The target is a thioredoxin from Cyanophyceae.

Target sequence: MSTDTDIVTYVEESEFDVVLNGSEEKVVVVDFTATWCGPCRLVSPLMDQLAEEYKGRAKVVKVDVDSNKPIFKKYGLRSIPAVLIFKDGILAETIVGVSPYEDFSNAVQKLL

Starting minibinder sequence: SNYNERRIMKYIIRAFKVRKDKRKWRAIFREMEEEFKDKPFWMRVIAEAKEGFDRGEAEEWAGYGYLQ

Predicted starting complex, target first:
Amino acid sequence: MSTDTDIVTYVEESEFDVVLNGSEEKVVVVDFTATWCGPCRLVSPLMDQLAEEYKGRAKVVKVDVDSNKPIFKKYGLRSIPAVLIFKDGILAETIVGVSPYEDFSNAVQKLL
Amino acid sequence: SNYNERRIMKYIIRAFKVRKDKRKWRAIFREMEEEFKDKPFWMRVIAEAKEGFDRGEAEEWAGYGYLQ
């Protein structure tokens, strides 16, 4: 577990429900990604930025779709990058594809 | 929504179809760059995709992360 500025971690299928429902933060942002995904590399630094800005108010995590197929299938995802934003364990926003930082920040702000 | 992202995806798919012909895919990128020249965020996305094509990694951008 990272202790410095690394507040965006990968979550496996077995941890997913606990992260959504057991986190102190009411808002949980989930970045669905993979190493073979060129555009995902553009979203990753935006997720780092998002986690920093909303530290303590929203939790940001990543899910690798290659090793966690049941999660993305559960939510009907057809493409990545996809960022799903949950409030109190319930899916509230979905942002598919590359978007500017403000789209993610505004979506989180709306749910706080 | 992501109108600009969808526009860029259409260009990238066109470029991917002709990826073996450098002159052709670069012409498509020039067309895309002209459309987005006043949108710095999207110009950076285009630049990253272009580097991928230059390195022979166009597949990472083809399908644009399509699952299933």

All structures and binding effects described here are predicted by computation, and none has been measured.

Round 1 changes the binder's tyrosine 64 to arginine. In the starting design, this helix 4 residue rests against the target's Pro39 and Val98. The calculation has no real preference between the two, so the starting design remains the current lead. Arg64 makes no lasting contact, while the binder's Tyr66 settles against the target's Trp36 and Phe72, which may offset the loss.

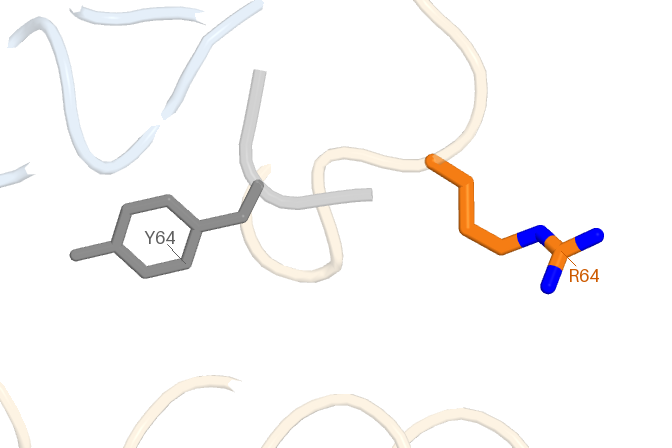
Tyrosine 64 to arginine, with the old binder laid onto the new pose and no target residue near enough to draw; close-ups show old side chains in gray, new ones in orange and target residues in blue. Only one of the repeated predictions is pictured each time, with dashes for its possible hydrogen bonds; the text follows the consensus of the predictions, so the two can differ.

Round 2 combines asparagine 2 to phenylalanine with tyrosine 64 to valine. Asn2, in helix 1, hydrogen bonds to the target's Ser99, and Tyr64 touches Pro39 and Val98. The pair is favored by the calculation and becomes the current lead. Neither new residue holds a steady contact, although the binder's Tyr66 now meets the target's Trp36. The contacts do not clearly explain the gain, and neither substitution can be credited alone.

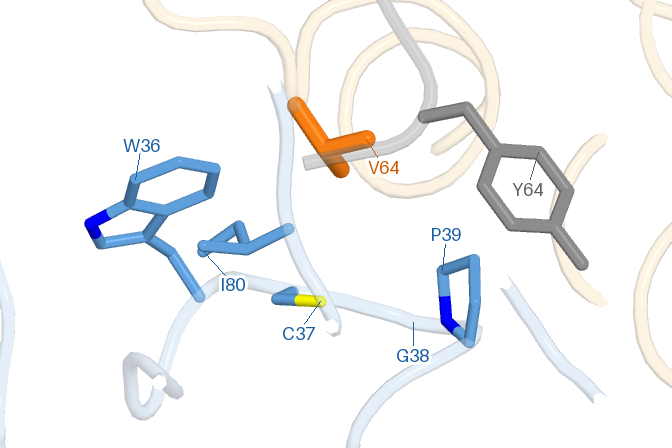
Tyrosine 64 to valine, with the old binder laid onto the new pose, beside the target's Trp36, Cys37, Gly38, Pro39 and Ile80.

Round 3 takes glutamate 60 to lysine. From helix 4, Glu60 lies against the target's Trp36, shares a backbone hydrogen bond with Gly38 and forms a salt bridge with Arg41. The calculation strongly disfavors the substitution. Lys60 keeps the Trp36 and Gly38 contacts but puts a positive charge near Arg41. The binder's Glu48 pairs with that arginine instead, apparently without making up for the lost bridge.

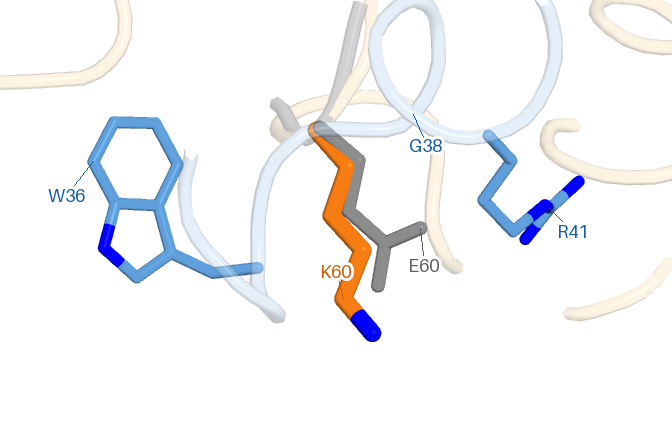
Glutamate 60 to lysine, with the target's Trp36, Gly38 and Arg41.

In round 4, glutamate 5 to arginine accompanies valine 64 to serine. Glu5, in helix 1, lies on the target's Gly97 and Val98, while Val64 has no stable partner. This combination is disfavored. Arg5 retains that packing and adds hydrogen bonds to Ser99 and the backbone of Val96 and Val98, and Ser64 makes a backbone hydrogen bond with Ile80. The binder's Leu67, however, stops packing against Arg78. Polar groups must shed water to pair up, so the new bonds may not repay their cost, though the two substitutions cannot be judged separately.

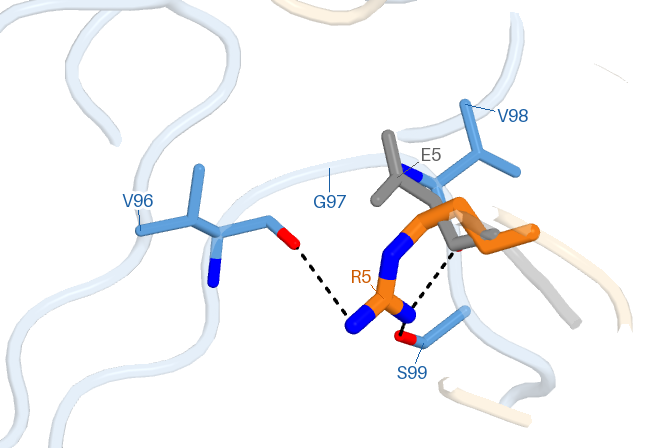
Glutamate 5 to arginine, with the target's Val96, Gly97, Val98 and Ser99.

Round 5 tries phenylalanine 2 to asparagine together with glutamate 60 to lysine. Phe2 has no regular contact, and Glu60 engages the target's Trp36, Gly38 and Arg41. The calculation disfavors the pair, though less heavily than Lys60 alone. Asn2 only grazes Val96, and the binder's Glu5 and Tyr66 lose their packing on Val98 and Trp36, respectively. The missing Arg41 salt bridge is again the likely liability; why the penalty is milder is unclear.

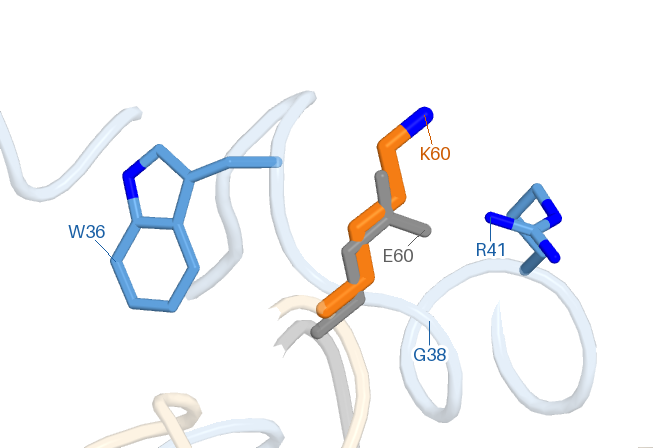
Glutamate 60 to lysine in the double variant, with the target's Trp36, Gly38 and Arg41.

Round 6 turns glycine 65 to glutamate, at a helix 4 position with no persistent target contact in the current lead. The substitution is favored and is carried forward. Glu65 merely brushes the target's Arg78 and Ser79, but its neighbors shift. Val64 reaches Pro39 and Leu67 gains Trp36 and Ile80, while Tyr66 leaves Trp36 and Leu67 gives up its packing on Arg78. Replacing a flexible glycine may steady the end of the helix and seat these nonpolar side chains better.

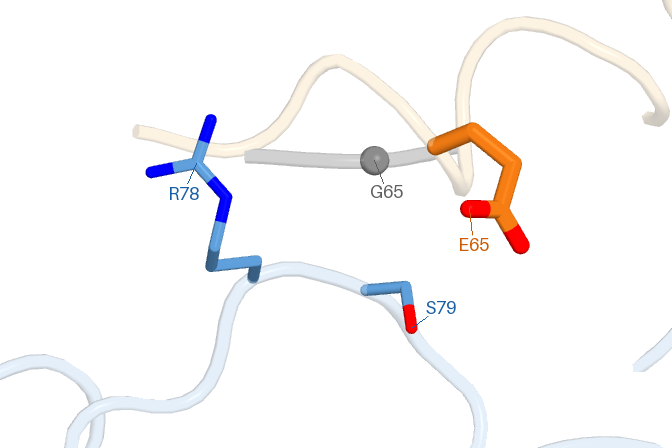
Glycine 65 to glutamate, with the target's Arg78 and Ser79.

Round 7 substitutes in helix 3, changing phenylalanine 41 to valine. The Phe41 ring covers the target's loop at Val98, Ser99 and Pro100. Valine is strongly disfavored by the calculation, which no longer places the binder with confidence. There are thus no reliable new contacts to read, but a short, branched side chain probably cannot cover the same surface.

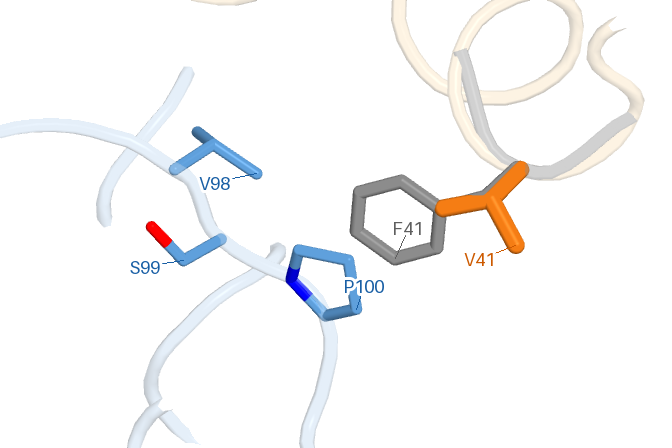
Phenylalanine 41 to valine, with the variant laid onto the earlier pose beside the target's Val98, Ser99 and Pro100.

Round 8 tests phenylalanine 41 to tryptophan, again replacing the ring that sits on Val98, Ser99 and Pro100. The calculation disfavors it, though less severely than valine. Trp41 preserves those contacts and also reaches the target's Leu46. The contact list gives no reason for the drop, but the larger ring may fit the space less comfortably.

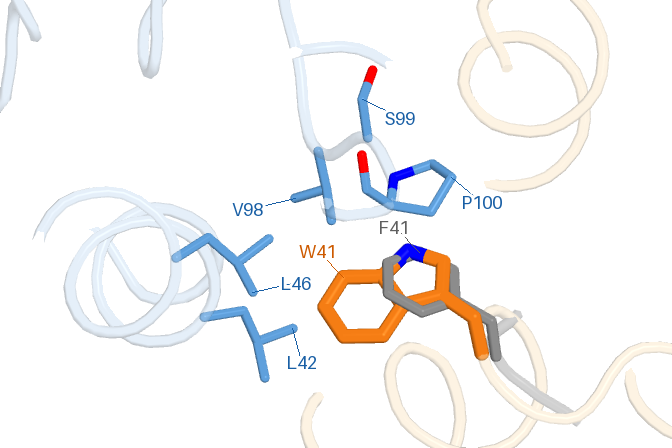
Phenylalanine 41 to tryptophan, with the target's Leu42, Leu46, Val98, Ser99 and Pro100.

Round 9 pairs glutamate 60 to leucine with glycine 63 to phenylalanine, both in helix 4. Glu60 contacts the target's Trp36, Gly38 and Arg41, and Gly63 skims Trp36. Together they are heavily disfavored. Leu60 maintains the packing and the backbone bond but cannot form a salt bridge, and Phe63 finds no steady partner. Losing the charge pair is a plausible cause, although Phe63 may contribute.

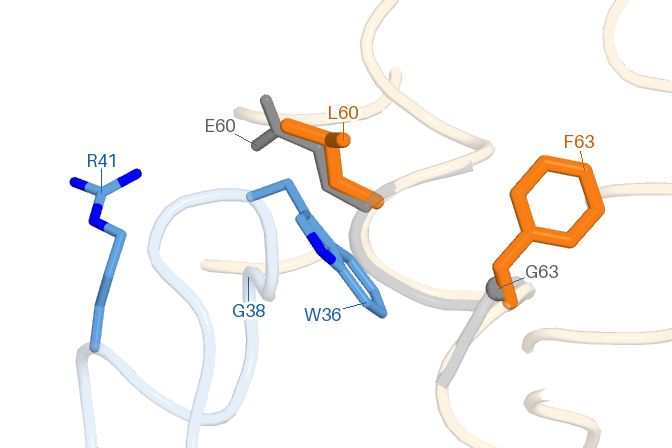
Glutamate 60 to leucine and glycine 63 to phenylalanine, with the target's Trp36, Gly38 and Arg41.

Round 10 exchanges glutamate 60 to arginine, replacing the acid that lies on Trp36, bonds to Gly38 and pairs with the target's Arg41. The calculation disfavors this by a wide margin. Arg60 holds on to Trp36 and Gly38, but the salt bridge is gone and the binder's Leu67 comes away from Phe72, Ser79 and Ile80. Like charges may be unsettling this whole end of the binder.

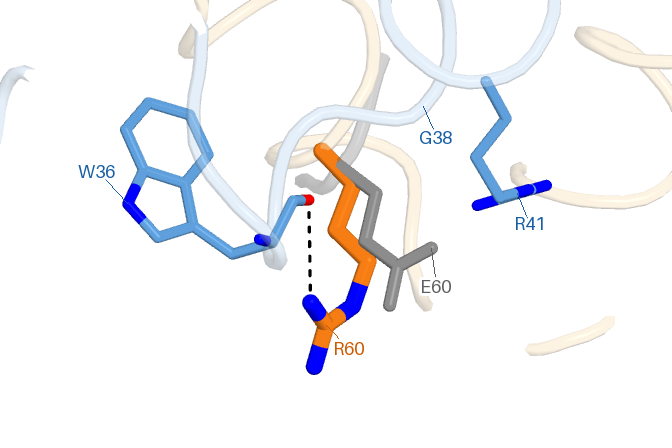
Glutamate 60 to arginine, with the target's Trp36, Gly38 and Arg41.

Round 11 shortens glutamate 60 to serine, at the same site beside Trp36, Gly38 and Arg41. Serine is strongly disfavored too, and only the backbone bond to Gly38 survives. Since serine is neutral, repulsion alone cannot account for the results here. Every replacement lacks the Arg41 salt bridge, which suggests that the negative charge itself is valuable.

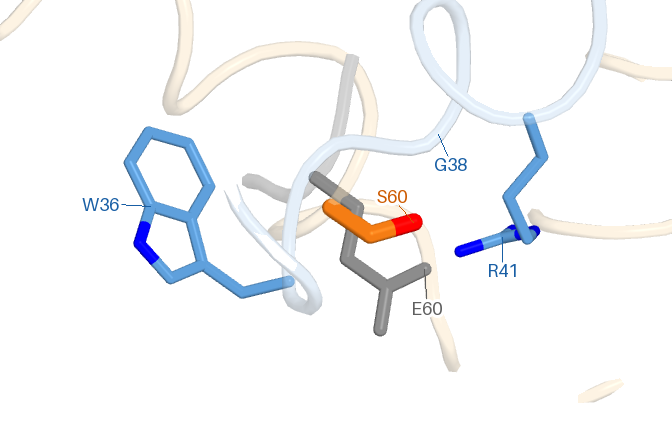
Glutamate 60 to serine, with the target's Trp36, Gly38 and Arg41.

Round 12 changes leucine 67 to valine in the binder's C-terminal loop. Leu67 nestles against the target's Trp36, Phe72, Ser79 and Ile80, and its backbone hydrogen bonds with that of Arg78. The calculation comes down firmly against valine. Val67 makes only glancing contact with Arg78, and the binder's Ser1 loses its contact with Pro100. Although still hydrophobic, valine is probably too short to reach into this mostly nonpolar pocket.

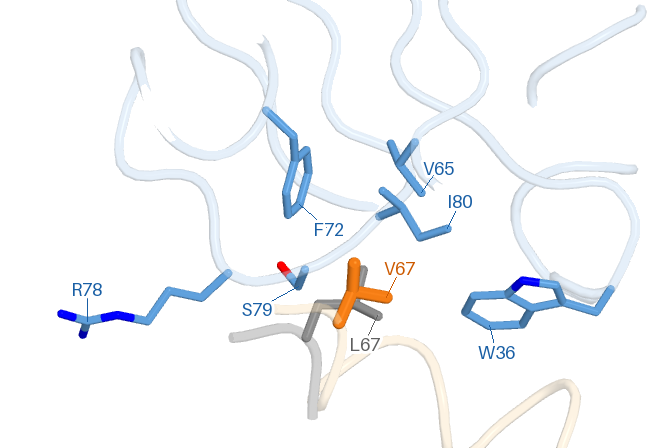
Leucine 67 to valine, with the target's Trp36, Val65, Phe72, Arg78, Ser79 and Ile80.

Round 13 tries leucine 67 to glutamate, replacing the side chain held among Trp36, Phe72, Ser79 and Ile80. This is also greatly disfavored. Glu67 has no lasting contact, and the binder's Val64 and Ser1 part from Ile80 and Pro100, respectively. Tyr66 picks up the target's Trp36 and Val65, including a hydrogen bond to the Val65 backbone, but this seems a poor trade. Glutamate has the length that valine lacks, yet burying its charge among nonpolar groups is likely costly.

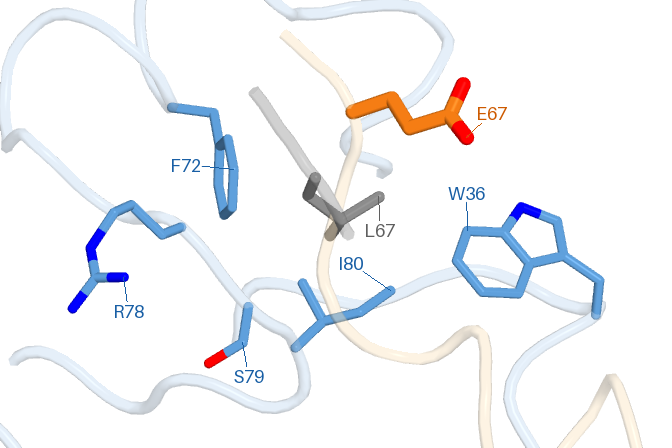
Leucine 67 to glutamate, with the target's Trp36, Phe72, Arg78, Ser79 and Ile80.

Round 14 takes phenylalanine 41 to methionine, at the contact with the target's Val98, Ser99 and Pro100. The calculation strongly disfavors methionine and, as with valine, yields no trustworthy pose. Hydrophobicity alone seems insufficient. Of the residues tried, only the aromatic ones sustain a pose, perhaps because a rigid, flat ring lies well against this proline-containing loop.

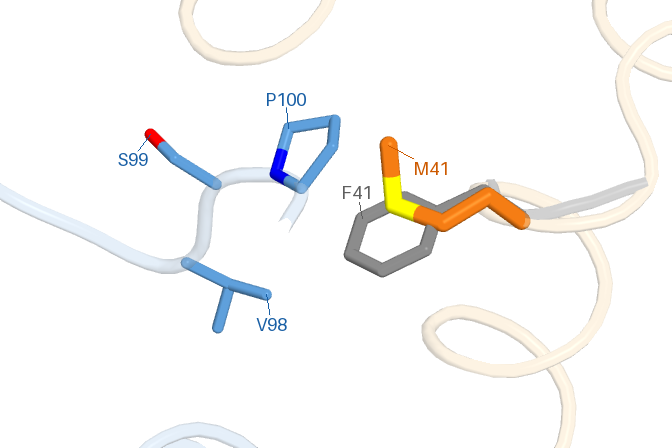
Phenylalanine 41 to methionine, with the variant laid onto the earlier pose beside the target's Val98, Ser99 and Pro100.

Round 15 changes glutamate 5 to tryptophan, where the binder's helix 1 meets the target's Gly97 and Val98. Tryptophan is favored by the calculation and joins the current lead. Trp5 keeps those contacts and extends to Pro39. Nearby, Phe2 now rests on Val96 and Ser1 moves from Pro100 to Ser99, while Val64 loses touch with Cys37. A broad ring probably suits this largely nonpolar surface better than a charged side chain, especially as glycine leaves room for a close approach.

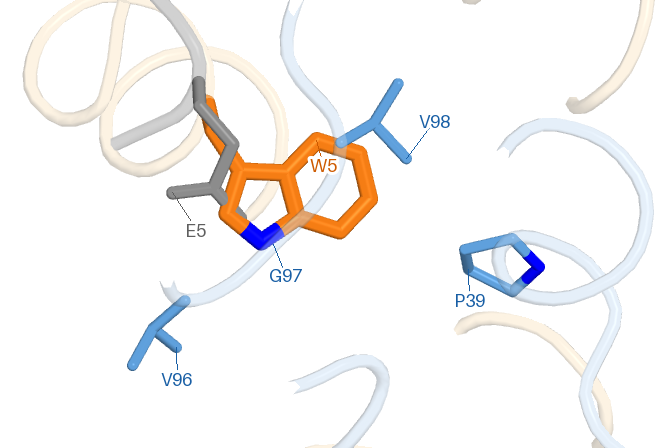
Glutamate 5 to tryptophan, with the target's Pro39, Val96, Gly97 and Val98.

Round 16 swaps glutamate 65 to methionine, at a position that lightly touches the target's Arg78 and Ser79. The calculation is essentially indifferent, and Glu65 stays. Met65 makes the same faint contacts, while the binder's Val64 adds Trp36 and Cys37. The tie suggests that the gain in round 6 owes more to replacing glycine with a helix-friendly residue than to any attraction to Arg78.

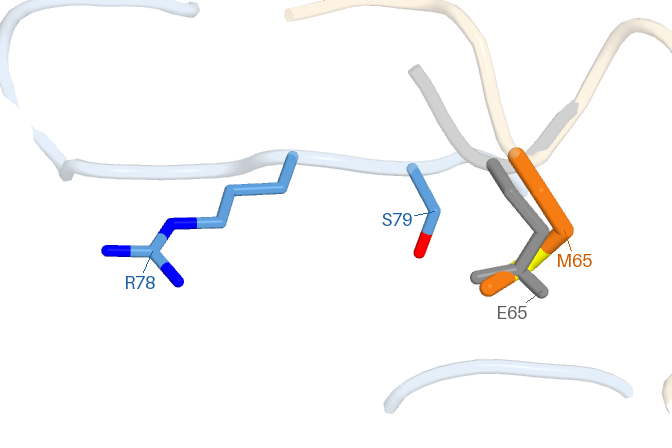
Glutamate 65 to methionine, with the target's Arg78 and Ser79.

The best design overall is the lead from round 15, which carries Phe2, Trp5, Val64 and Glu65. It is strongly favored over the starting design, and its interface is predicted with confidence.

Final sequence: SFYNWRRIMKYIIRAFKVRKDKRKWRAIFREMEEEFKDKPFWMRVIAEAKEGFDRGEAEEWAGVEYLQ

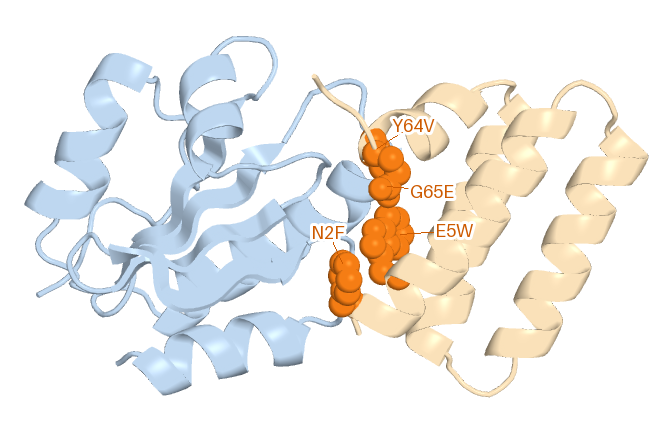
The final complex, with the target in pale blue, the binder in pale orange and the side chains that differ from the start as orange spheres.

Against this target, the predictions favor a largely hydrophobic interface supported by a well-placed negative charge. The binder positions most sensitive to substitution are 41, 60 and 67. Position 41 prefers phenylalanine over the target's Val98 to Pro100 loop, position 60 glutamate opposite Arg41, and position 67 leucine among Trp36, Phe72 and Ile80. Tryptophan at position 5 adds coverage of Pro39, Gly97 and Val98. Position 65 accepts glutamate or methionine, while Phe2 and Val64 earn their place only as a pair. The binder's Trp42, Val45, Glu48 and Trp61 also lie against the target in the model, but they remain untested.

The predictions argue against a basic or neutral residue at position 60, a shorter or charged one at 67, and a nonaromatic or oversized one at 41. They also caution against choosing substitutions simply for added contacts or hydrogen bonds, since side chains that match the local shape and charge appear to matter more.